We began with a 78-residue minibinder whose strands and loops lay across the helices of its target, a DUF465 domain-containing protein from Caulobacterales. None of these binders was made or tested; every structure and outcome was a prediction.

The target sequence: MDKAELNRVVERHKAEHEALNERLEALRSGKLHVGSRADDGSVQDETHVHISELERLKQWLAENVARYEALLGA

The starting binder: SPPPLTQAEAERAAREVAREAGVPTRISRSIPGTKLHFFFFQDEEGNEVAVALVDEEAAVLLPSADTHEILGYRPPQR

Computed backbone of the complex, before any changes:
């Protein structure tokens, strides 16, 4: 893998990581909700599950950046 | 500027990069990120082995475990 391709991969990780901060803030503050309609017609609030999922994704992205930047000799 | 990919377009690109890399193409789950689509690939035992990160610029396939390599890279198809 050449360095230019690896740098683009790192920059895409960082851009998504930053954008996830904004989405997480909206979910945590209550400005945004995630839900589904159950078979009984009730609305299931799944916002907390989605927050946890995005937090793990954000951490995974950050770990990848750290590994790839070490390879780049930054 | 190119329009964002639909879910179906992103999924197709993800399967193509997985196929080219020799990774199973069975998707266990997907996450609609903000700028990227994420597709997790599983083997026949249900273990997640790779993740495709897809946008209008490229599909990149990475191992889901901690390794230092990129499994595949597919630039825009045009």
């Amino acid at each position: 893998m050449d360095k230019a391709e690896l740098n683009r991969v790192v920059e895409r990780h960082k851009a998504e990581h930053e954008a996830l901060n904004e989405r997480l803030e909206a979910l945590r503050s209550g400005k945004l909700h995630v839900g589904s309609r159950a078979d009984d017609g009730s609305v299931q609030d799944e916002t907390h599950v989605h927050i946890s999922e995005l937090e793990r994704l954000k951490q995974w992205l950050a770990e990848n950046v750290a590994r790839y930047e070490a390879l780049l000799g930054a | 500027s190119p329009p964002p990919l639909t879910q179906a377009e992103a999924e197709r690109a993800a399967r193509e990069v997985a196929r080219e890399a020799g990774v199973p193409t069975r998707i266990s789950r997907s996450i609609p990120g903000t700028k990227l689509h994420f597709f997790f690939f599983q083997d026949e035992e249900g273990n997640e082995v790779a993740v495709a990160l897809v946008d209008e610029e490229a599909a990149v396939l990475l191992p889901s475990a901690d390794t230092h390599e990129i499994l595949g890279y597919r630039p825009p198809q045009r």

The binder set nonpolar side chains against the target's Leu57, Trp60, Leu61 and Tyr68. Its backbone from Pro32 to Leu36 hydrogen-bonded to the target's Glu16 and Arg23, and its aspartates paired with the target's Arg12 and Arg67. Each trial altered the best binder so far, which we called the parent, and was judged against it.

## Trial 1: Thr34 and Ala58

We first tried p.Thr34Tyr with p.Ala58Tyr. Thr34 had touched the target's Ala19 and shared a backbone hydrogen bond with its Glu16, while Ala58 had shared one with its Arg12. The pair was expected to hurt. No reliable placement of the binder emerged, so we could not read the cause from contacts.

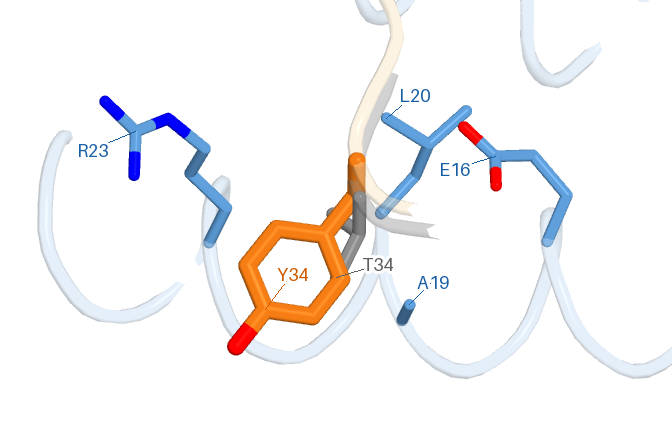
The change p.Thr34Tyr, with the old side chain gray, the new one orange, and target Glu16, Ala19, Leu20 and Arg23 blue. Each close-up shows one of several predicted models, with close polar atoms joined by dashes; the text follows the consensus of the predictions, so the two can differ.

## Trial 2: Phe38 and Tyr73

Next came p.Phe38Val and p.Tyr73Trp. Phe38 had nestled among the target's Glu16, Leu57, Trp60 and Leu61, and Tyr73 against its Met1 and Glu5. These changes were expected to hurt, and the complex became uncertain. Valine may have left the ring's space unfilled, though tryptophan could also have contributed.

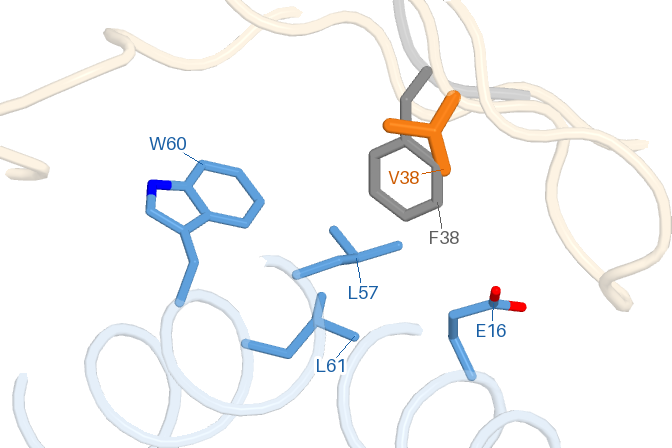
The change p.Phe38Val among target Glu16, Leu57, Trp60 and Leu61.

## Trial 3: Leu36 and His68

This trial combined p.Leu36Asp and p.His68Tyr. Leu36 had met the target's Glu16 through packing and a backbone hydrogen bond; His68 had only grazed its Arg67, Tyr68 and Leu71. Together they were expected to hurt. Repulsion between aspartate and that glutamate was plausible, but we had no dependable structure to check.

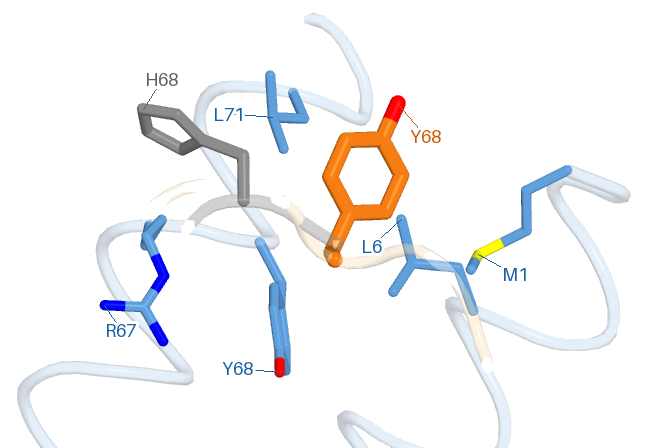
The change p.His68Tyr near target Arg67, Tyr68 and Leu71.

## Trial 4: Gly33 and Ile70

Here p.Gly33Tyr accompanied p.Ile70Leu. Gly33's backbone had bonded to the target's Arg23, and Ile70 had rested on its Met1, Val9 and Tyr68. The expectation was that this would hurt badly, and the binder's position was unresolved. Perhaps the loop needed glycine's flexibility, or leucine's different branching fitted poorly.

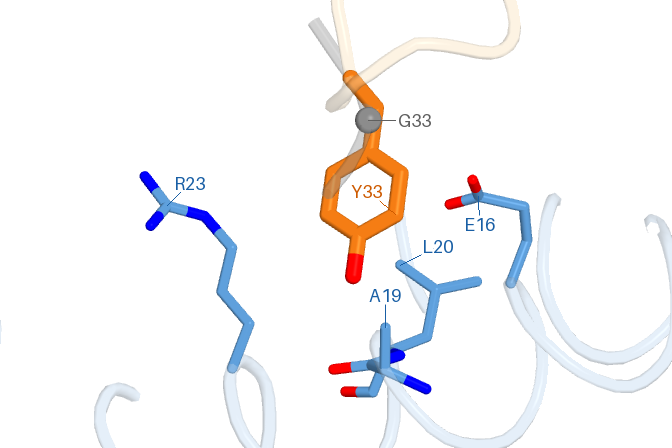
The change p.Gly33Tyr beside target Glu16, Ala19, Leu20 and Arg23.

## Trial 5: Leu53

A single change, p.Leu53Tyr, replaced a strand residue that touched the target's Trp60 and shared a backbone hydrogen bond with its Arg12. It was expected to hurt severely. Without a trustworthy arrangement, we could only suspect that the larger, hydroxyl-bearing ring did not fit.

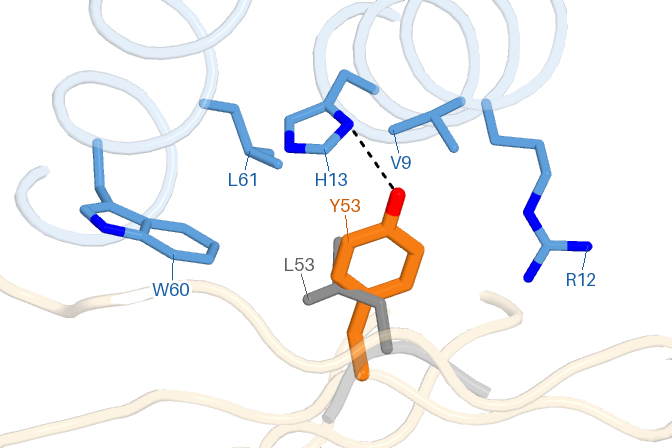
The change p.Leu53Tyr near target Arg12, His13 and Trp60.

## Trial 6: Leu36 and Leu53

Then p.Leu36Arg and p.Leu53Phe replaced the leucines lying against the target's Glu16 and Trp60, respectively. The combination was expected to hurt, and its contacts could not be assigned. Neither ring tried at binder position 53 had succeeded, hinting at limited room, although arginine confounded this comparison.

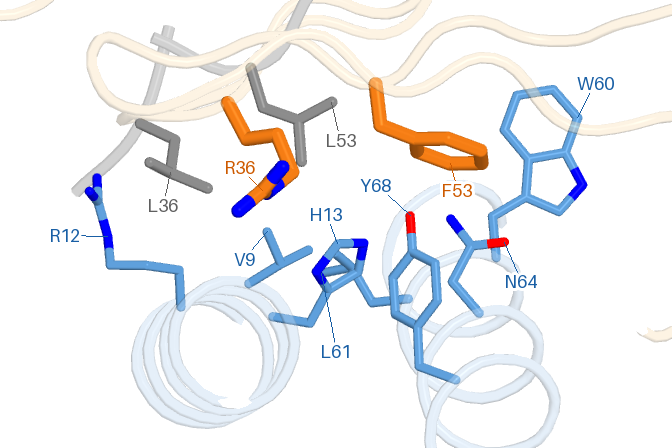
The changes p.Leu36Arg and p.Leu53Phe with target Arg12, His13, Trp60 and Leu61.

## Trial 7: Ile31 and Tyr73

We moved to p.Ile31Trp and p.Tyr73Gln. Ile31 had leaned on the target's Glu53 and Leu57, and Tyr73 on its Met1 and Glu5. The pair was expected to make little difference. Trp31 reached the target's Arg56, Leu57 and Trp60, while Gln73 kept no consistent contact. Elsewhere, binder Phe40 met that tryptophan as Leu53 left it. Gains and losses may have cancelled, and the parent stayed.

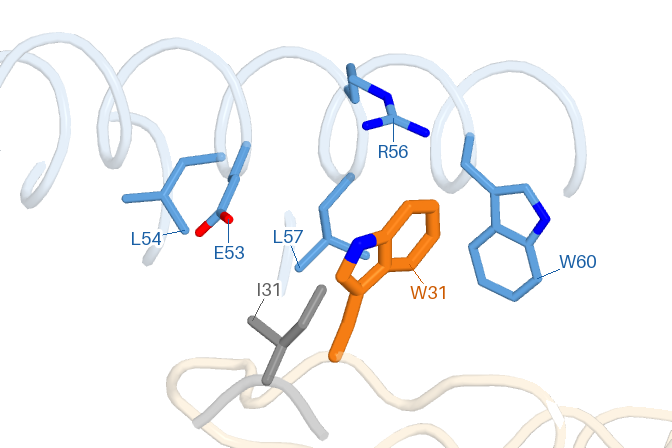
The change p.Ile31Trp beside target Glu53, Arg56, Leu57 and Trp60.

## Trial 8: Phe38 and Tyr73

With p.Phe38Asp and p.Tyr73His, we returned to the rings covering, respectively, the target's patch around Leu57 and its Met1 and Glu5. This was expected to hurt greatly, and no convincing complex appeared. Placing a charge against nonpolar side chains was a likely cost, though histidine's share was unknown.

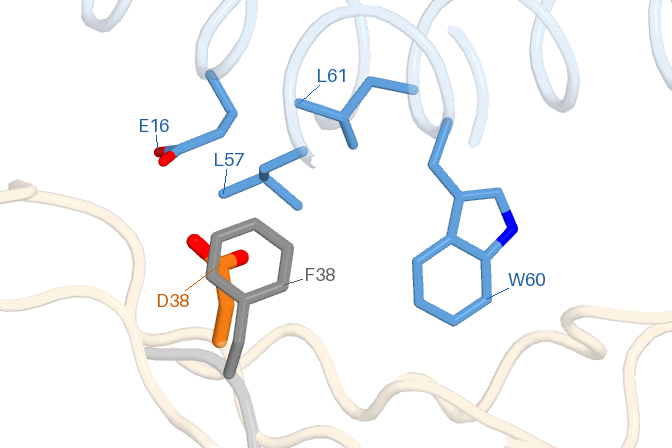
The change p.Phe38Asp among target Glu16, Leu57, Trp60 and Leu61.

## Trial 9: Asp66 and Glu69

One loop received both p.Asp66Tyr and p.Glu69Phe. Asp66 had formed a salt bridge with the target's Arg67 while sitting near its like-charged Glu63; Glu69 had brushed its Tyr68. The changes were expected to hurt, and left the geometry in doubt. Losing the bridge may have outweighed any relief from repulsion.

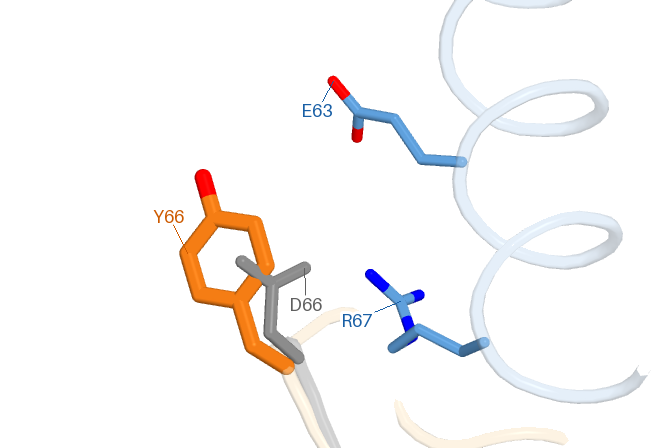
The change p.Asp66Tyr near target Glu63 and Arg67.

## Trial 10: Ala8

The change p.Ala8Glu fell in a binder helix, at a residue with no stable target contact. It was expected neither to help nor to hurt, and was not kept. Glutamate found no partner either, probably because it lay away from the interface.

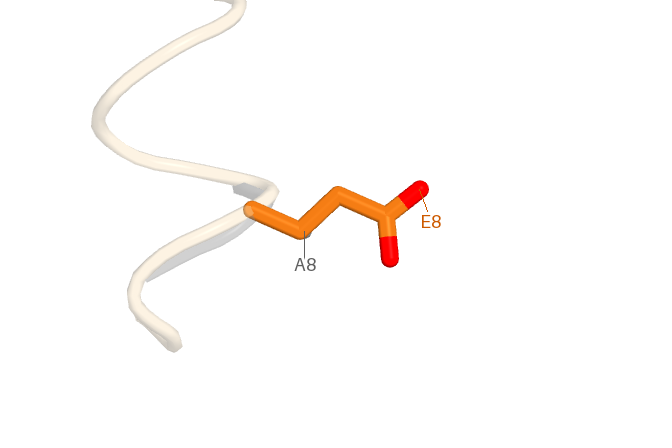
The change p.Ala8Glu, with no target residue close enough to draw.

## Trial 11: Ala58

Now p.Ala58Tyr came alone, where the backbone had bonded to the target's Arg12. Its expected effect was about neutral, so the parent remained. Tyrosine lay against the target's Val9 and Arg12, but binder Val60 and Ile70 lost that valine, apparently an even trade. This suggested that trial 1 had suffered from p.Thr34Tyr, alone or in combination.

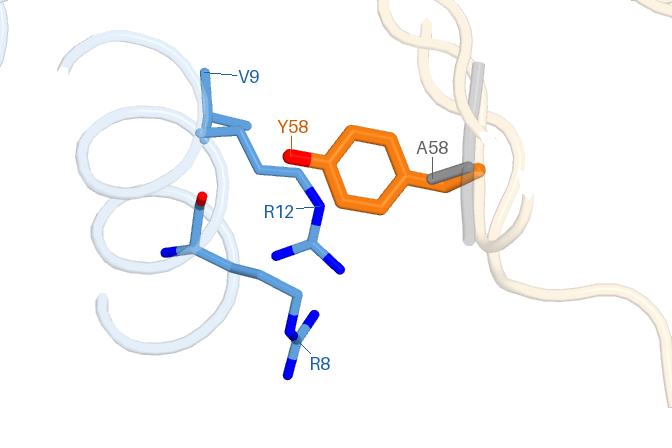
The change p.Ala58Tyr beside target Arg8, Val9 and Arg12.

## Trial 12: Asp55 and Leu62

We then tried p.Asp55Ile with p.Leu62Glu. Asp55 had made a salt bridge to the target's Arg12, and Leu62 had touched its Trp60 and Tyr68. These were expected to hurt substantially, and the binder could not be placed with confidence. Removing a charge pair and putting a charge on aromatic surface were both plausible causes.

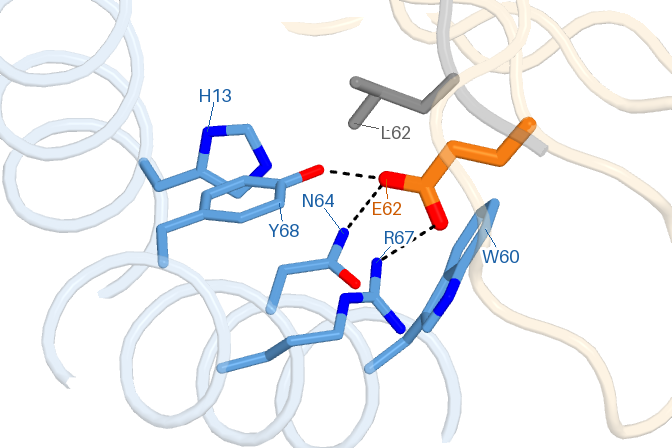
The change p.Leu62Glu near target Trp60, Asn64 and Tyr68.

## Trial 13: Lys35 and His37

Next were p.Lys35Tyr and p.His37Tyr. Lys35 had lain over the target's Ala15 and Ala19, with a backbone hydrogen bond to its Glu16; His37 had no lasting target contact. The pair was expected to help greatly, and this design became the parent.

Tyr35 kept lysine's contacts, and Tyr37 stayed off the target. A flat ring may have covered the small alanines better, or tyrosine may have steadied the binder's strand at position 37. The contacts did not explain so large a gain, and neither change was tried alone.

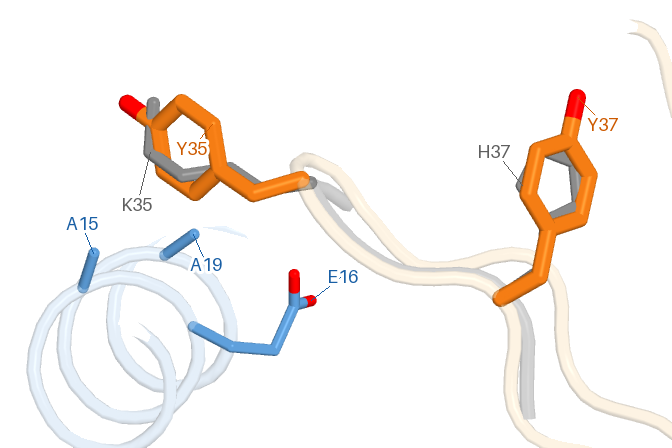
The changes p.Lys35Tyr and p.His37Tyr with target Ala15, Glu16 and Ala19.

## Trial 14: Phe38

On that parent, p.Phe38Ile replaced the ring spanning the target's Glu16, Leu57, Trp60 and Leu61. It was expected to hurt sharply. Of those residues, isoleucine touched only Leu57, so being nonpolar was apparently insufficient without the ring's reach.

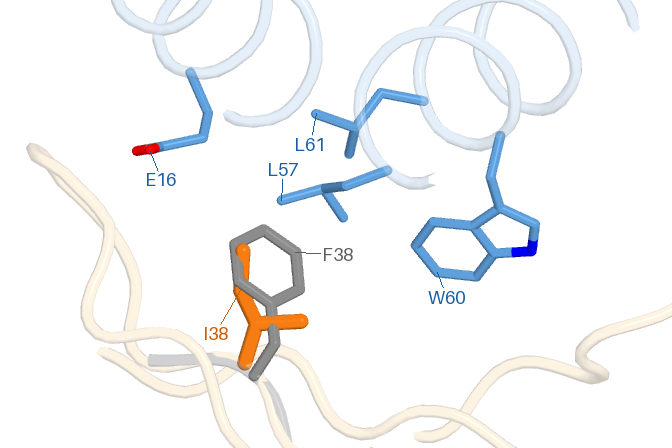
The change p.Phe38Ile among target Glu16, Leu57, Trp60 and Leu61.

## Trial 15: Leu62

The change p.Leu62Ser altered the leucine resting on the target's Trp60 and Tyr68. Serine was expected to hurt a great deal. It still touched that tryptophan and hydrogen-bonded to that tyrosine, but binder Phe38 lost contact with target Trp60. The new bond probably could not repay the lost nonpolar bulk, which also fitted the earlier result with glutamate.

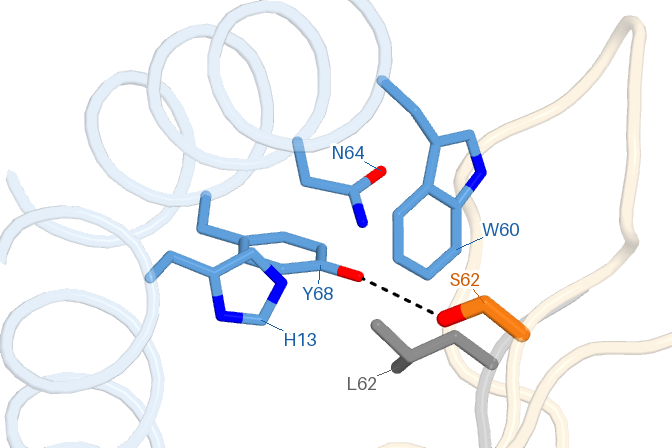
The change p.Leu62Ser near target His13, Trp60, Asn64 and Tyr68.

## Trial 16: Phe38

With p.Phe38Met, a long, flexible side chain replaced the ring contacting the target's Glu16, Leu57, Trp60 and Leu61. This was expected to hurt severely. Methionine retained Glu16 and Leu57 but missed the others. Every replacement here had fared poorly, suggesting that the patch favored a broad, flat side chain.

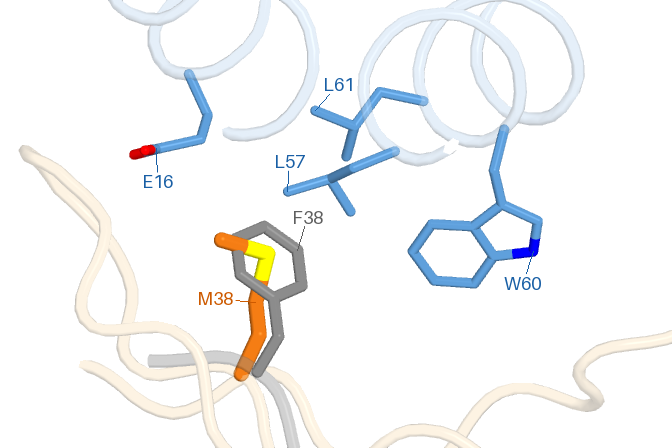
The change p.Phe38Met among target Glu16, Leu57, Trp60 and Leu61.

## Trial 17: Ser64

Then came p.Ser64Tyr, at a strand residue sharing a backbone hydrogen bond with the target's Trp60. Expected to help, it was carried forward. Tyr64 packed against that tryptophan in place of the bond, and covering more aromatic surface was the likely benefit.

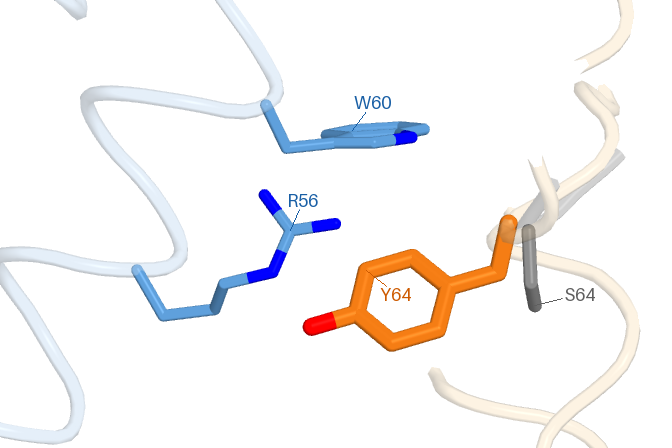
The change p.Ser64Tyr beside target Arg56 and Trp60.

## Trial 18: Ser30 and Pro63

This trial joined p.Ser30Ala and p.Pro63Ala. Ser30 had no regular target contact, while Pro63's backbone had bonded to the target's Trp60. Together they were expected to help, and both entered the parent.

Ala30 stayed clear of the target, and Ala63 settled against its Trp60. Binder Ala65 gained a backbone hydrogen bond to that tryptophan as Leu62 and Tyr64 left it, and binder Leu61 took over from Leu62 on target Tyr68. Removing proline may have let the strand reseat, though neither change was isolated.

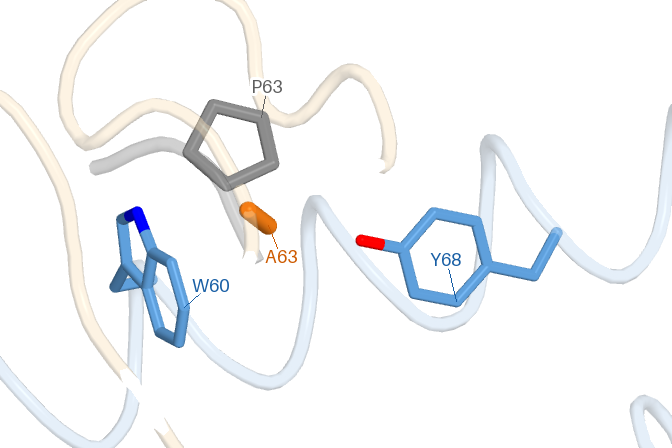
The change p.Pro63Ala near target Trp60 and Tyr68.

## Trial 19: Gly33

The change p.Gly33Lys replaced a glycine that by now only skimmed the target's Glu16 and Arg23. It was expected to hurt. Lys33 made a backbone hydrogen bond to that arginine, but binder Thr34 lost its own bond there and its contact with target Ala19. As with tyrosine earlier, adding a side chain may have distorted the loop.

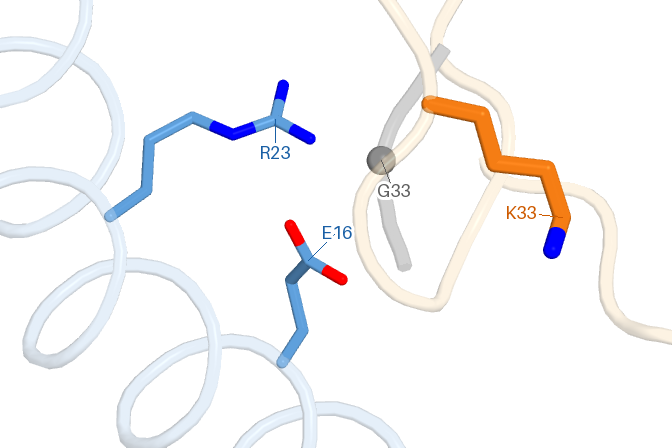
The change p.Gly33Lys beside target Glu16 and Arg23.

## What the predictions favored

The best design came from trial 18 and carried p.Ser30Ala, p.Lys35Tyr, p.His37Tyr, p.Pro63Ala and p.Ser64Tyr. Together these were expected to help greatly relative to the start, and the interface was modelled with confidence.

Its sequence: SPPPLTQAEAERAAREVAREAGVPTRISRAIPGTYLYFFFFQDEEGNEVAVALVDEEAAVLLAYADTHEILGYRPPQR

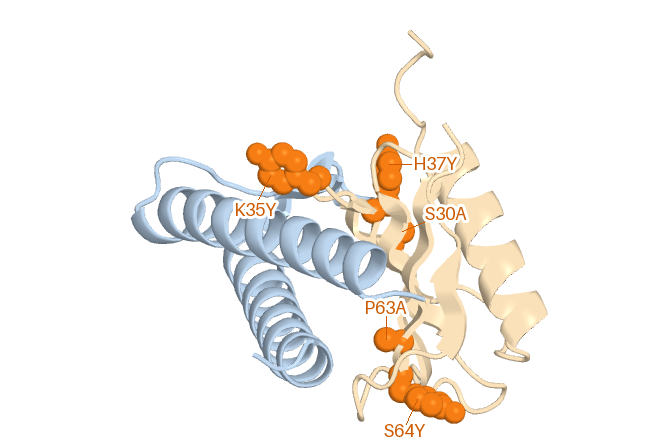
The whole final complex, with the target pale blue, the binder pale orange, and side chains differing from the start as orange spheres.

So what did this target want? Around its Leu57, Trp60, Leu61 and Tyr68, the predictions favored well-fitted nonpolar groups: the binder's Phe38 ring, its Leu53 and Leu62, and a strand carrying Ala63 and Tyr64. Binder Leu62 and Tyr64 had earned their places before that strand's contacts shifted, so their final roles were less clear.

Along the target's Ala15, Glu16, Ala19 and Arg23, the predictions favored a binder segment keeping Gly33, Thr34 and Leu36, with backbone hydrogen bonds intact and Tyr35 and Tyr37 taken together. The target's Arg8 and Arg12 were met by acidic side chains at binder positions 55 to 57.

Binder positions 8 and 58, and 31 with 73, tolerated some changes without benefit. The predictions argued against removing the ring at binder position 38, putting one at 53, making 62 polar, or giving 33 a long or bulky side chain.